# Side-chain swaps in a nanobody against a HEAT repeat protein

The target is a HEAT repeat protein from Planctomycetota, or possibly one domain of it.

Target sequence: MNPSEIKSMIGRLASPDGVVRERARQALVDSKGEEVMVALIASLDDRRHQVRWEAAKALSEIGDSAASSPLVHAMDDSDSDVAWVAAEGVAGMGEDGLSAVLGGLIRSSRSGEFHRVAHHALKEFSRRGIRRDVVKFVMNALEGAEPKLSGPVATYKAMRQMDVPRLAP

Starting nanobody, numbered sequentially: DVQLVESGGGLVQAGGSLRLSCAASGFTLSDYSLYWGRQAPGKGREWVSGIFKRGGTTAYASSVKGRFTISRDNAKNTLYLQMNNLKPEDTALYYCARIDTNDGYKIYWGQGTQVTVSS

Here is the predicted structure of the unmutated complex.
Amino acid sequence: MNPSEIKSMIGRLASPDGVVRERARQALVDSKGEEVMVALIASLDDRRHQVRWEAAKALSEIGDSAASSPLVHAMDDSDSDVAWVAAEGVAGMGEDGLSAVLGGLIRSSRSGEFHRVAHHALKEFSRRGIRRDVVKFVMNALEGAEPKLSGPVATYKAMRQMDVPRLAP
Amino acid sequence: DVQLVESGGGLVQAGGSLRLSCAASGFTLSDYSLYWGRQAPGKGREWVSGIFKRGGTTAYASSVKGRFTISRDNAKNTLYLQMNNLKPEDTALYYCARIDTNDGYKIYWGQGTQVTVSS
Repeated sequence: MNPSEIKSMIGRLASPDGVVRERARQALVDSKGEEVMVALIASLDDRRHQVRWEAAKALSEIGDSAASSPLVHAMDDSDSDVAWVAAEGVAGMGEDGLSAVLGGLIRSSRSGEFHRVAHHALKEFSRRGIRRDVVKFVMNALEGAEPKLSGPVATYKAMRQMDVPRLAP
Repeated sequence: DVQLVESGGGLVQAGGSLRLSCAASGFTLSDYSLYWGRQAPGKGREWVSGIFKRGGTTAYASSVKGRFTISRDNAKNTLYLQMNNLKPEDTALYYCARIDTNDGYKIYWGQGTQVTVSS
């Protein structure tokens, strides 16, 4: 997809017509180029929540784990639908996705909404078998009585465990 | 006029470090989302790292995460890329970019600075 086509498709992510938005998103996803990735990540900062939602959805559908940190940024979105789709997207990105979510949890005594969508992503990592030991430890802290206090401590410990070289069983 | 001028590239041995600079003029750097990209000979452009306007949040491509650090100095209107533990596959022309979504999708590119990592 050339730069003129990318500009056109990004513009259509703002359409009031859901069919136009969906077609544009699919064209961007099918193209998958590095310039498409840059355009979609930039669109996560759009003032219009529809554009942010479509960008997060497109990055999720592309499935490139390079989008993990951008998607965690979008989990902090003021629009709950954007935050949710971003969490679903990063949950499909393996250990890179998990590491990004843990990094986001450390950075912030975040709102309950961020913790809610992060908890959703952690459940998905567990369901997919991604570092269940680490995930369970962090989820227990987020479900506890003082998640703003226990969450960051548990997350820090979890990230240290992920840095340890894997040993064959 | 919007201008981005990269510097700090060069030849370095594998495992070494470099710090790239991107001097911005014609706009206030902290008002925009900014990116470092790279292009190896005969390959397409690759997204490396970004710093988001909202919240100043940083992001990294998987290939450079943990090795590269993006930062900015608002007093100097300058973006930086600290590159540690360099590998031969990091050899590329590195450029900074500003992406403007206010009047449609538009990218402002710097000219780039060459980084060459020897084995």

All structures and effects on binding are computed estimates, untested by experiment.

## 1. Binder position 52

Swapping Phe52 to Gly in CDR2 reduces predicted binding. The phenyl ring lies against target Asp45, Pro70 and His73, whereas glycine only grazes Asp45. Binder Trp47 and Ala59 also lose target Pro70 and Ser69, respectively, suggesting that the ring helps seat its neighbors. The starting design remains the baseline.

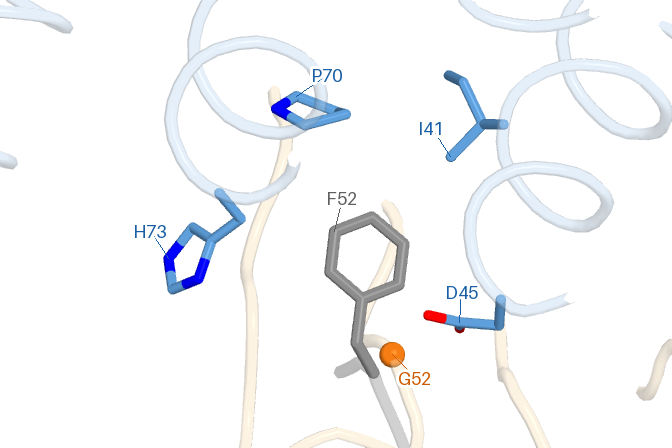
Phe52 to Gly, with the old side chain gray, the new residue orange, and target Ile41, Asp45, Pro70 and His73 blue. In every panel, a dashed line is a polar contact in that particular model; a bond that most other predictions lack is treated as absent in the text.

## 2. Binder positions 52, 99 and 101

The mutant combining Phe52 to Tyr, Ile99 to Thr and Thr101 to Asn ranks far worse. No reliable pose emerges. The swaps add polarity to the ring beside target Pro70 and to the CDR3 side chain against target Ala42, but their effects cannot be separated.

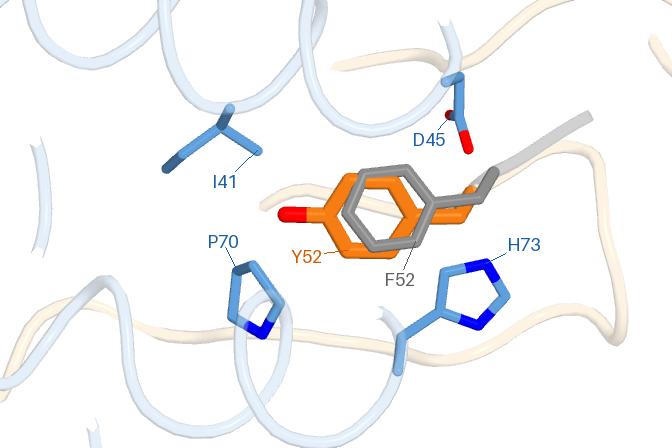
Phe52 to Tyr beside target Ile41, Asp45, Pro70 and His73.

## 3. Binder positions 35, 52 and 101

With Tyr35 to Trp, Phe52 to Ser and Thr101 to Glu, predicted binding is greatly reduced. The binder cannot be placed with confidence. Extra bulk against target Ala42, loss of the phenyl ring and a negative charge near target Asp46 are all possible causes.

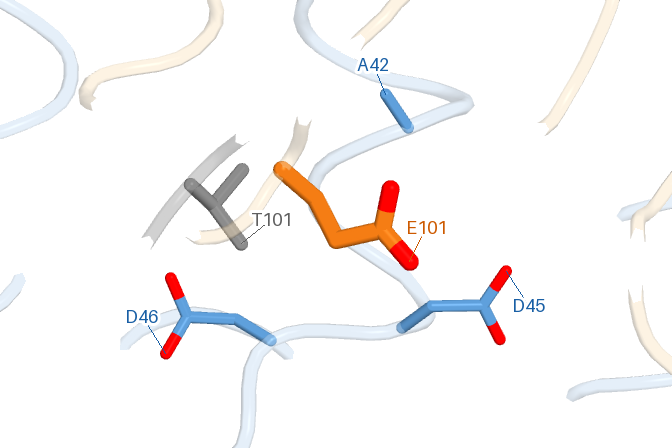
Thr101 to Glu beside target Ala42, Asp45 and Asp46.

## 4. Binder positions 101, 102 and 103

Together, Thr101 to Val, Asn102 to Asp and Asp103 to Leu in CDR3 improve predicted binding. Valine rests against target Ala42 and Asp46, which threonine only brushed. Positions 102 and 103 previously had no lasting contact. Now Asp102 lies against target Arg47 and hydrogen-bonds to its backbone, while its own backbone bonds to target Arg48. Leu103 just reaches Arg47, and binder Lys65 gains a hydrogen bond to target Ser99.

The closer fit may outweigh repulsion between binder Asp102 and target Asp46, although no swap can be credited alone. All three enter the baseline.

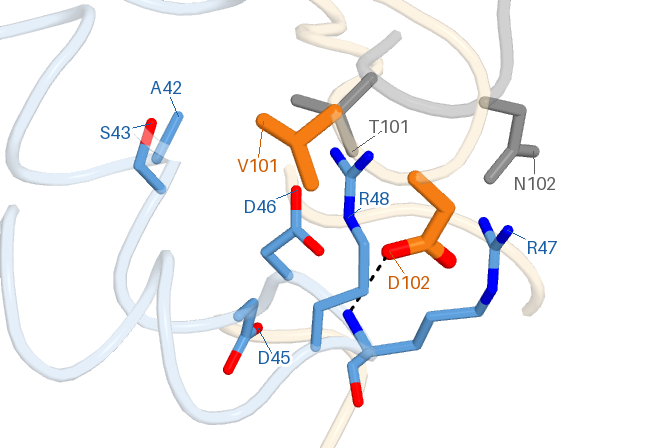
Thr101 to Val and Asn102 to Asp near target Ala42, Asp46, Arg47 and Arg48.

## 5. Binder position 59

Changing Ala59 to Arg in CDR2 sharply reduces predicted binding. Alanine fits against target Ser69 and Pro70, while arginine merely skims target Glu34, Ile41 and Ala66. Binder Trp47 and Phe52 lose Pro70, and Tyr35 loses target Ala42. The long, charged side chain probably cannot fit where the methyl group sat.

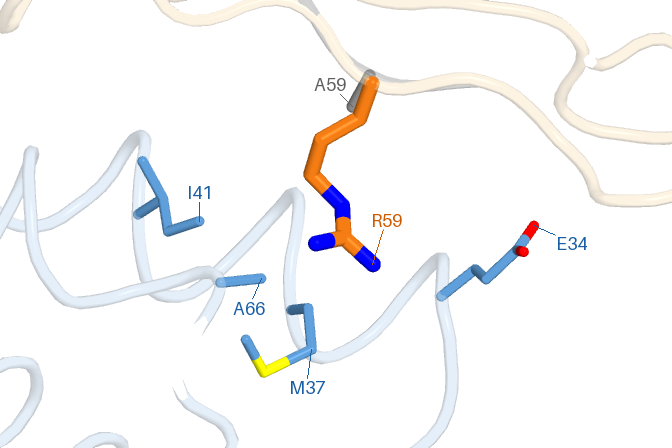
Ala59 to Arg near target Glu34, Met37, Ile41 and Ala66, with the old binder overlaid on the new pose.

## 6. Binder position 52

On its own, Phe52 to Ser ranks far worse. The baseline ring spans target Ile41, Asp45, Pro70 and His73, but serine keeps only a faint contact with Asp45. Binder Arg54 also loses its hydrogen bond to His73. A small polar group appears unable to replace the broad nonpolar surface.

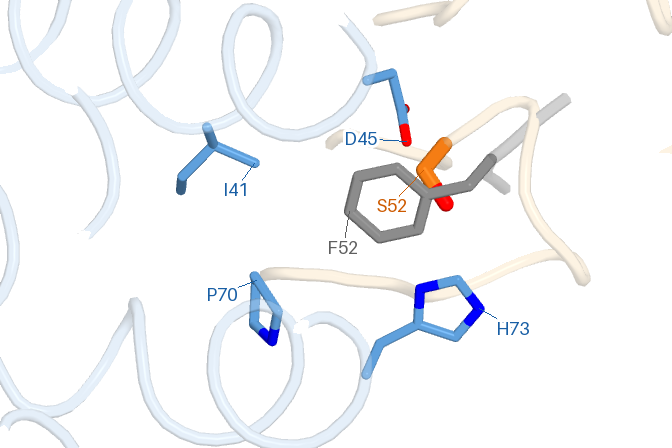
Phe52 to Ser beside target Ile41, Asp45, Pro70 and His73.

## 7. Binder positions 35, 52 and 57

Combining Tyr35 to Trp, Phe52 to Asn and Thr57 to His greatly reduces predicted binding. In the baseline, Tyr35 meets target Ala42, and both Phe52 and Thr57 meet target His73. That packing may be disrupted, but the mutant has no dependable pose to show it.

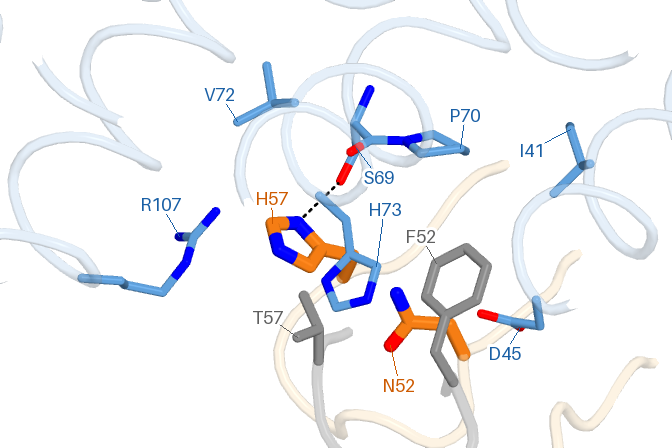
Phe52 to Asn and Thr57 to His near target Ile41, Asp45, Pro70 and His73.

## 8. Binder positions 52, 54 and 105

A mutant carrying Phe52 to Arg, Arg54 to Asn and Tyr105 to Leu ranks far worse. It gives up aromatic packing in CDR2 and CDR3, along with the charge that pairs Arg54 with target Asp45 and Asp77. Its placement is uncertain, and any of these losses could contribute.

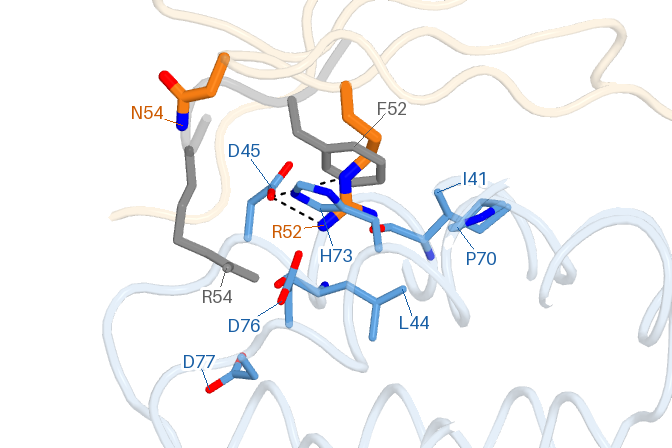
Phe52 to Arg and Arg54 to Asn near target Asp45, Pro70, His73 and Asp77.

## 9. Binder position 105

The single swap Tyr105 to Arg strongly reduces predicted binding. Tyrosine covers target Ile6, Lys7, Ile10 and Ala39, whereas the arginine mutant finds no convincing pose. A positive charge plausibly suits neither the nonpolar residues nor the lysine of this helical patch.

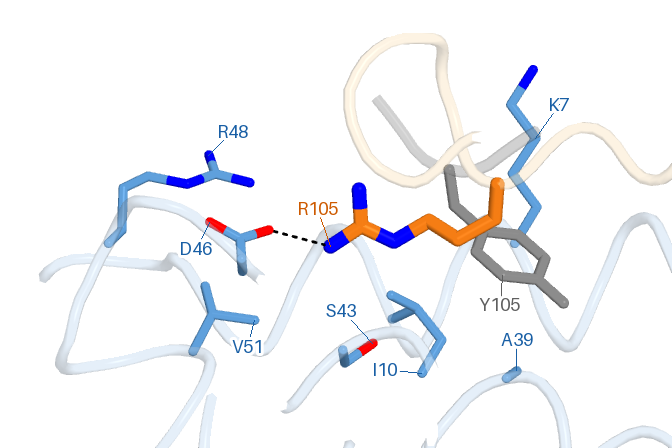
Tyr105 to Arg near target Lys7, Ile10, Ala39 and Ser43.

## 10. Binder positions 33, 52 and 103

With Ser33 to Ile, Phe52 to Leu and Leu103 to Gln, the design ranks far worse. In CDR1, Ile33 trades a hydrogen bond to target Asp45 for packing against Ala42 and Asp45. Leu52 retains target Ile41, Pro70 and His73 but loses Asp45, and Gln103 makes no persistent contact. Depriving the target carboxylate of a polar partner may be part of the cost.

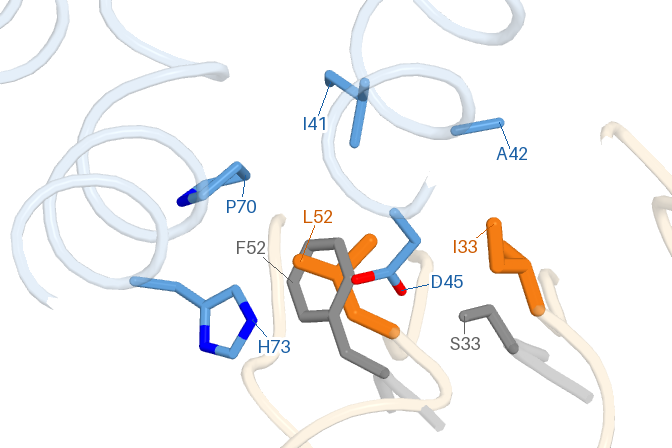
Phe52 to Leu and Ser33 to Ile near target Ile41, Ala42, Asp45, Pro70 and His73.

## 11. Binder position 52

Swapping Phe52 to Pro leaves predicted binding much reduced. Proline makes only glancing contact with target Asp45 and His73 and misses Ile41 and Pro70. Binder Tyr35 gains packing against target Ile41 and a hydrogen bond to the Ala42 backbone, apparently too little to offset the missing aromatic ring.

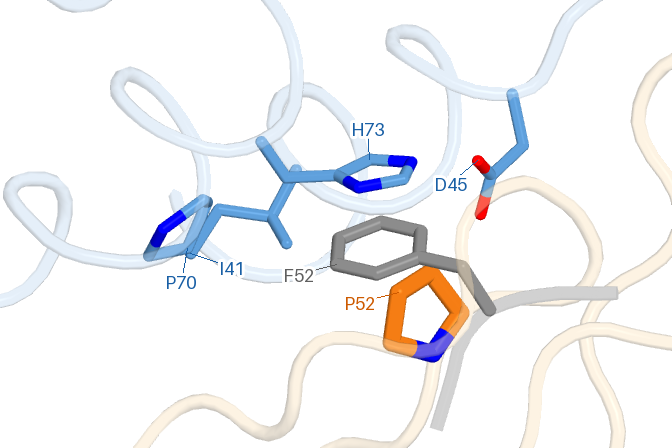
Phe52 to Pro beside target Ile41, Asp45, Pro70 and His73.

## 12. Binder positions 52, 54 and 55

The combination of Phe52 to Met, Arg54 to Ile and Gly55 to Leu ranks worse. Methionine keeps the ring's partners and adds target Leu44, while Leu55 newly reaches target His73. Ile54 lies against target Asp45 and His73 but cannot reproduce arginine's salt bridges to Asp45 and Asp77 or its hydrogen bond to His73. Added nonpolar contact may be a poor exchange on this acidic surface.

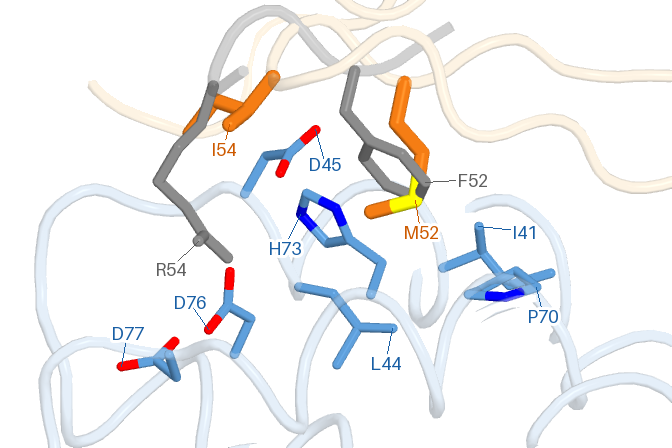
Phe52 to Met and Arg54 to Ile near target Leu44, Asp45, His73 and Asp77.

## 13. Binder position 57

Changing Thr57 to Ser in CDR2 greatly improves predicted binding. Threonine contacts target His73, whereas serine contacts both Pro70 and His73, and the pose shifts. Binder Tyr35 leaves target Ala42 for Val38 and a hydrogen bond to Glu35. Binder Trp47 exchanges target Ile41 for Met37, and Ser33 loses its hydrogen bond to target Asp45.

Removing a methyl group seems to let the whole binding face settle differently. Ser57 joins the baseline.

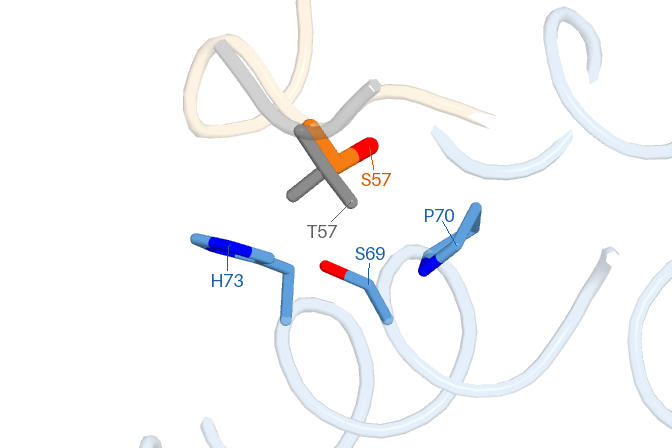
Thr57 to Ser near target Ser69, Pro70 and His73, with the old binder overlaid on the new pose.

## 14. Binder positions 35, 53 and 99

Introducing Tyr35 to Arg, Lys53 to His and Ile99 to Val gives a mutant that ranks far worse. In the baseline, Tyr35 and Ile99 both rest on target Val38, and Lys53 forms a salt bridge with target Asp45. A shorter Val99 and a mostly neutral His53 could weaken these interactions, but no trustworthy pose is available to confirm this.

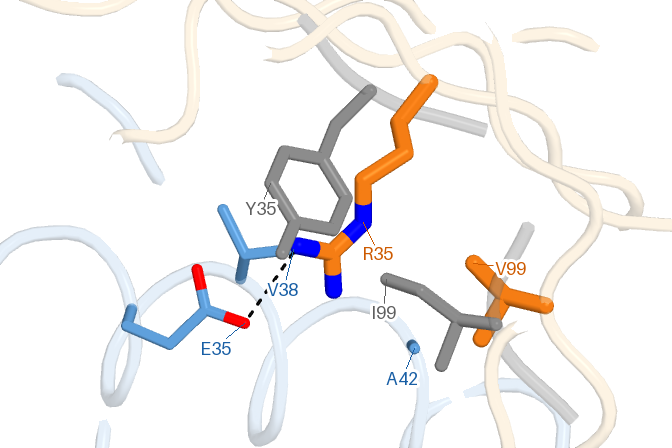
Tyr35 to Arg and Ile99 to Val near target Glu35, Val38 and Ala42.

## 15. Binder position 58

With Thr58 to Glu in CDR2, predicted binding is sharply reduced. Threonine lightly brushes target Ala66, Ser69 and Pro70, and glutamate has no stable partner, a difference that hardly explains the result. The effect may be indirect: binder Lys53 loses its salt bridge to target Asp45, and Arg54 loses contact with target Leu44 and its hydrogen bond to the His73 backbone.

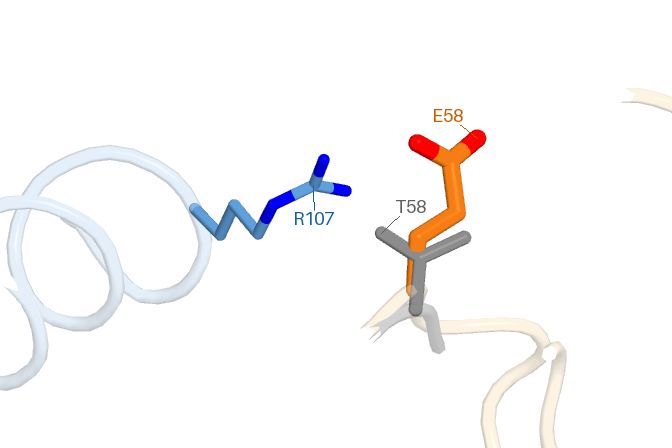
Thr58 to Glu with target Arg107, the old binder overlaid on the new pose.

## The final design and what the target favors

The best design carries Thr57 to Ser, Thr101 to Val, Asn102 to Asp and Asp103 to Leu. It ranks far better than the start, and its interface is predicted with confidence.

Final sequence: DVQLVESGGGLVQAGGSLRLSCAASGFTLSDYSLYWGRQAPGKGREWVSGIFKRGGSTAYASSVKGRFTISRDNAKNTLYLQMNNLKPEDTALYYCARIDVDLGYKIYWGQGTQVTVSS

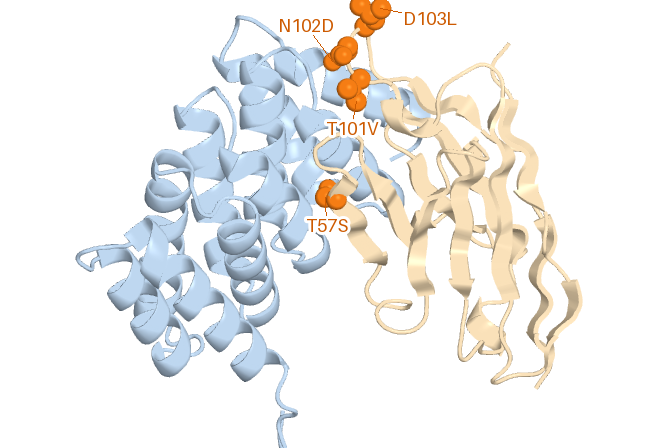
The final complex, with the target pale blue, the binder pale orange and side chains that differ from the start as orange spheres.

The predictions favor aromatic and nonpolar side chains against the target's helices. Binder Phe52 now covers target Val38, Ile41 and Ala42, and Tyr105 covers the patch around target Ile6 and Ile10. Binder Tyr35, Ile99 and framework Trp47 gather around target Val38. In CDR3, Val101 against target Ala42 and Asp102 against target Arg47 are favored as a set with Leu103.

Positive side chains appear to suit the acidic surroundings. Binder Lys53 pairs with target Asp45, Arg54 with target Asp76 and Asp77, and Lys65 with target Asp96. Near target Pro70, the predictions prefer small binder residues, with serine at 57 and alanine at 59.

They disfavor arginine at binder positions 59 and 105, glutamate at 58, and glycine, serine or proline at 52. Every other mutant replacing Phe52 also ranks below its baseline, although accompanying swaps may share the responsibility.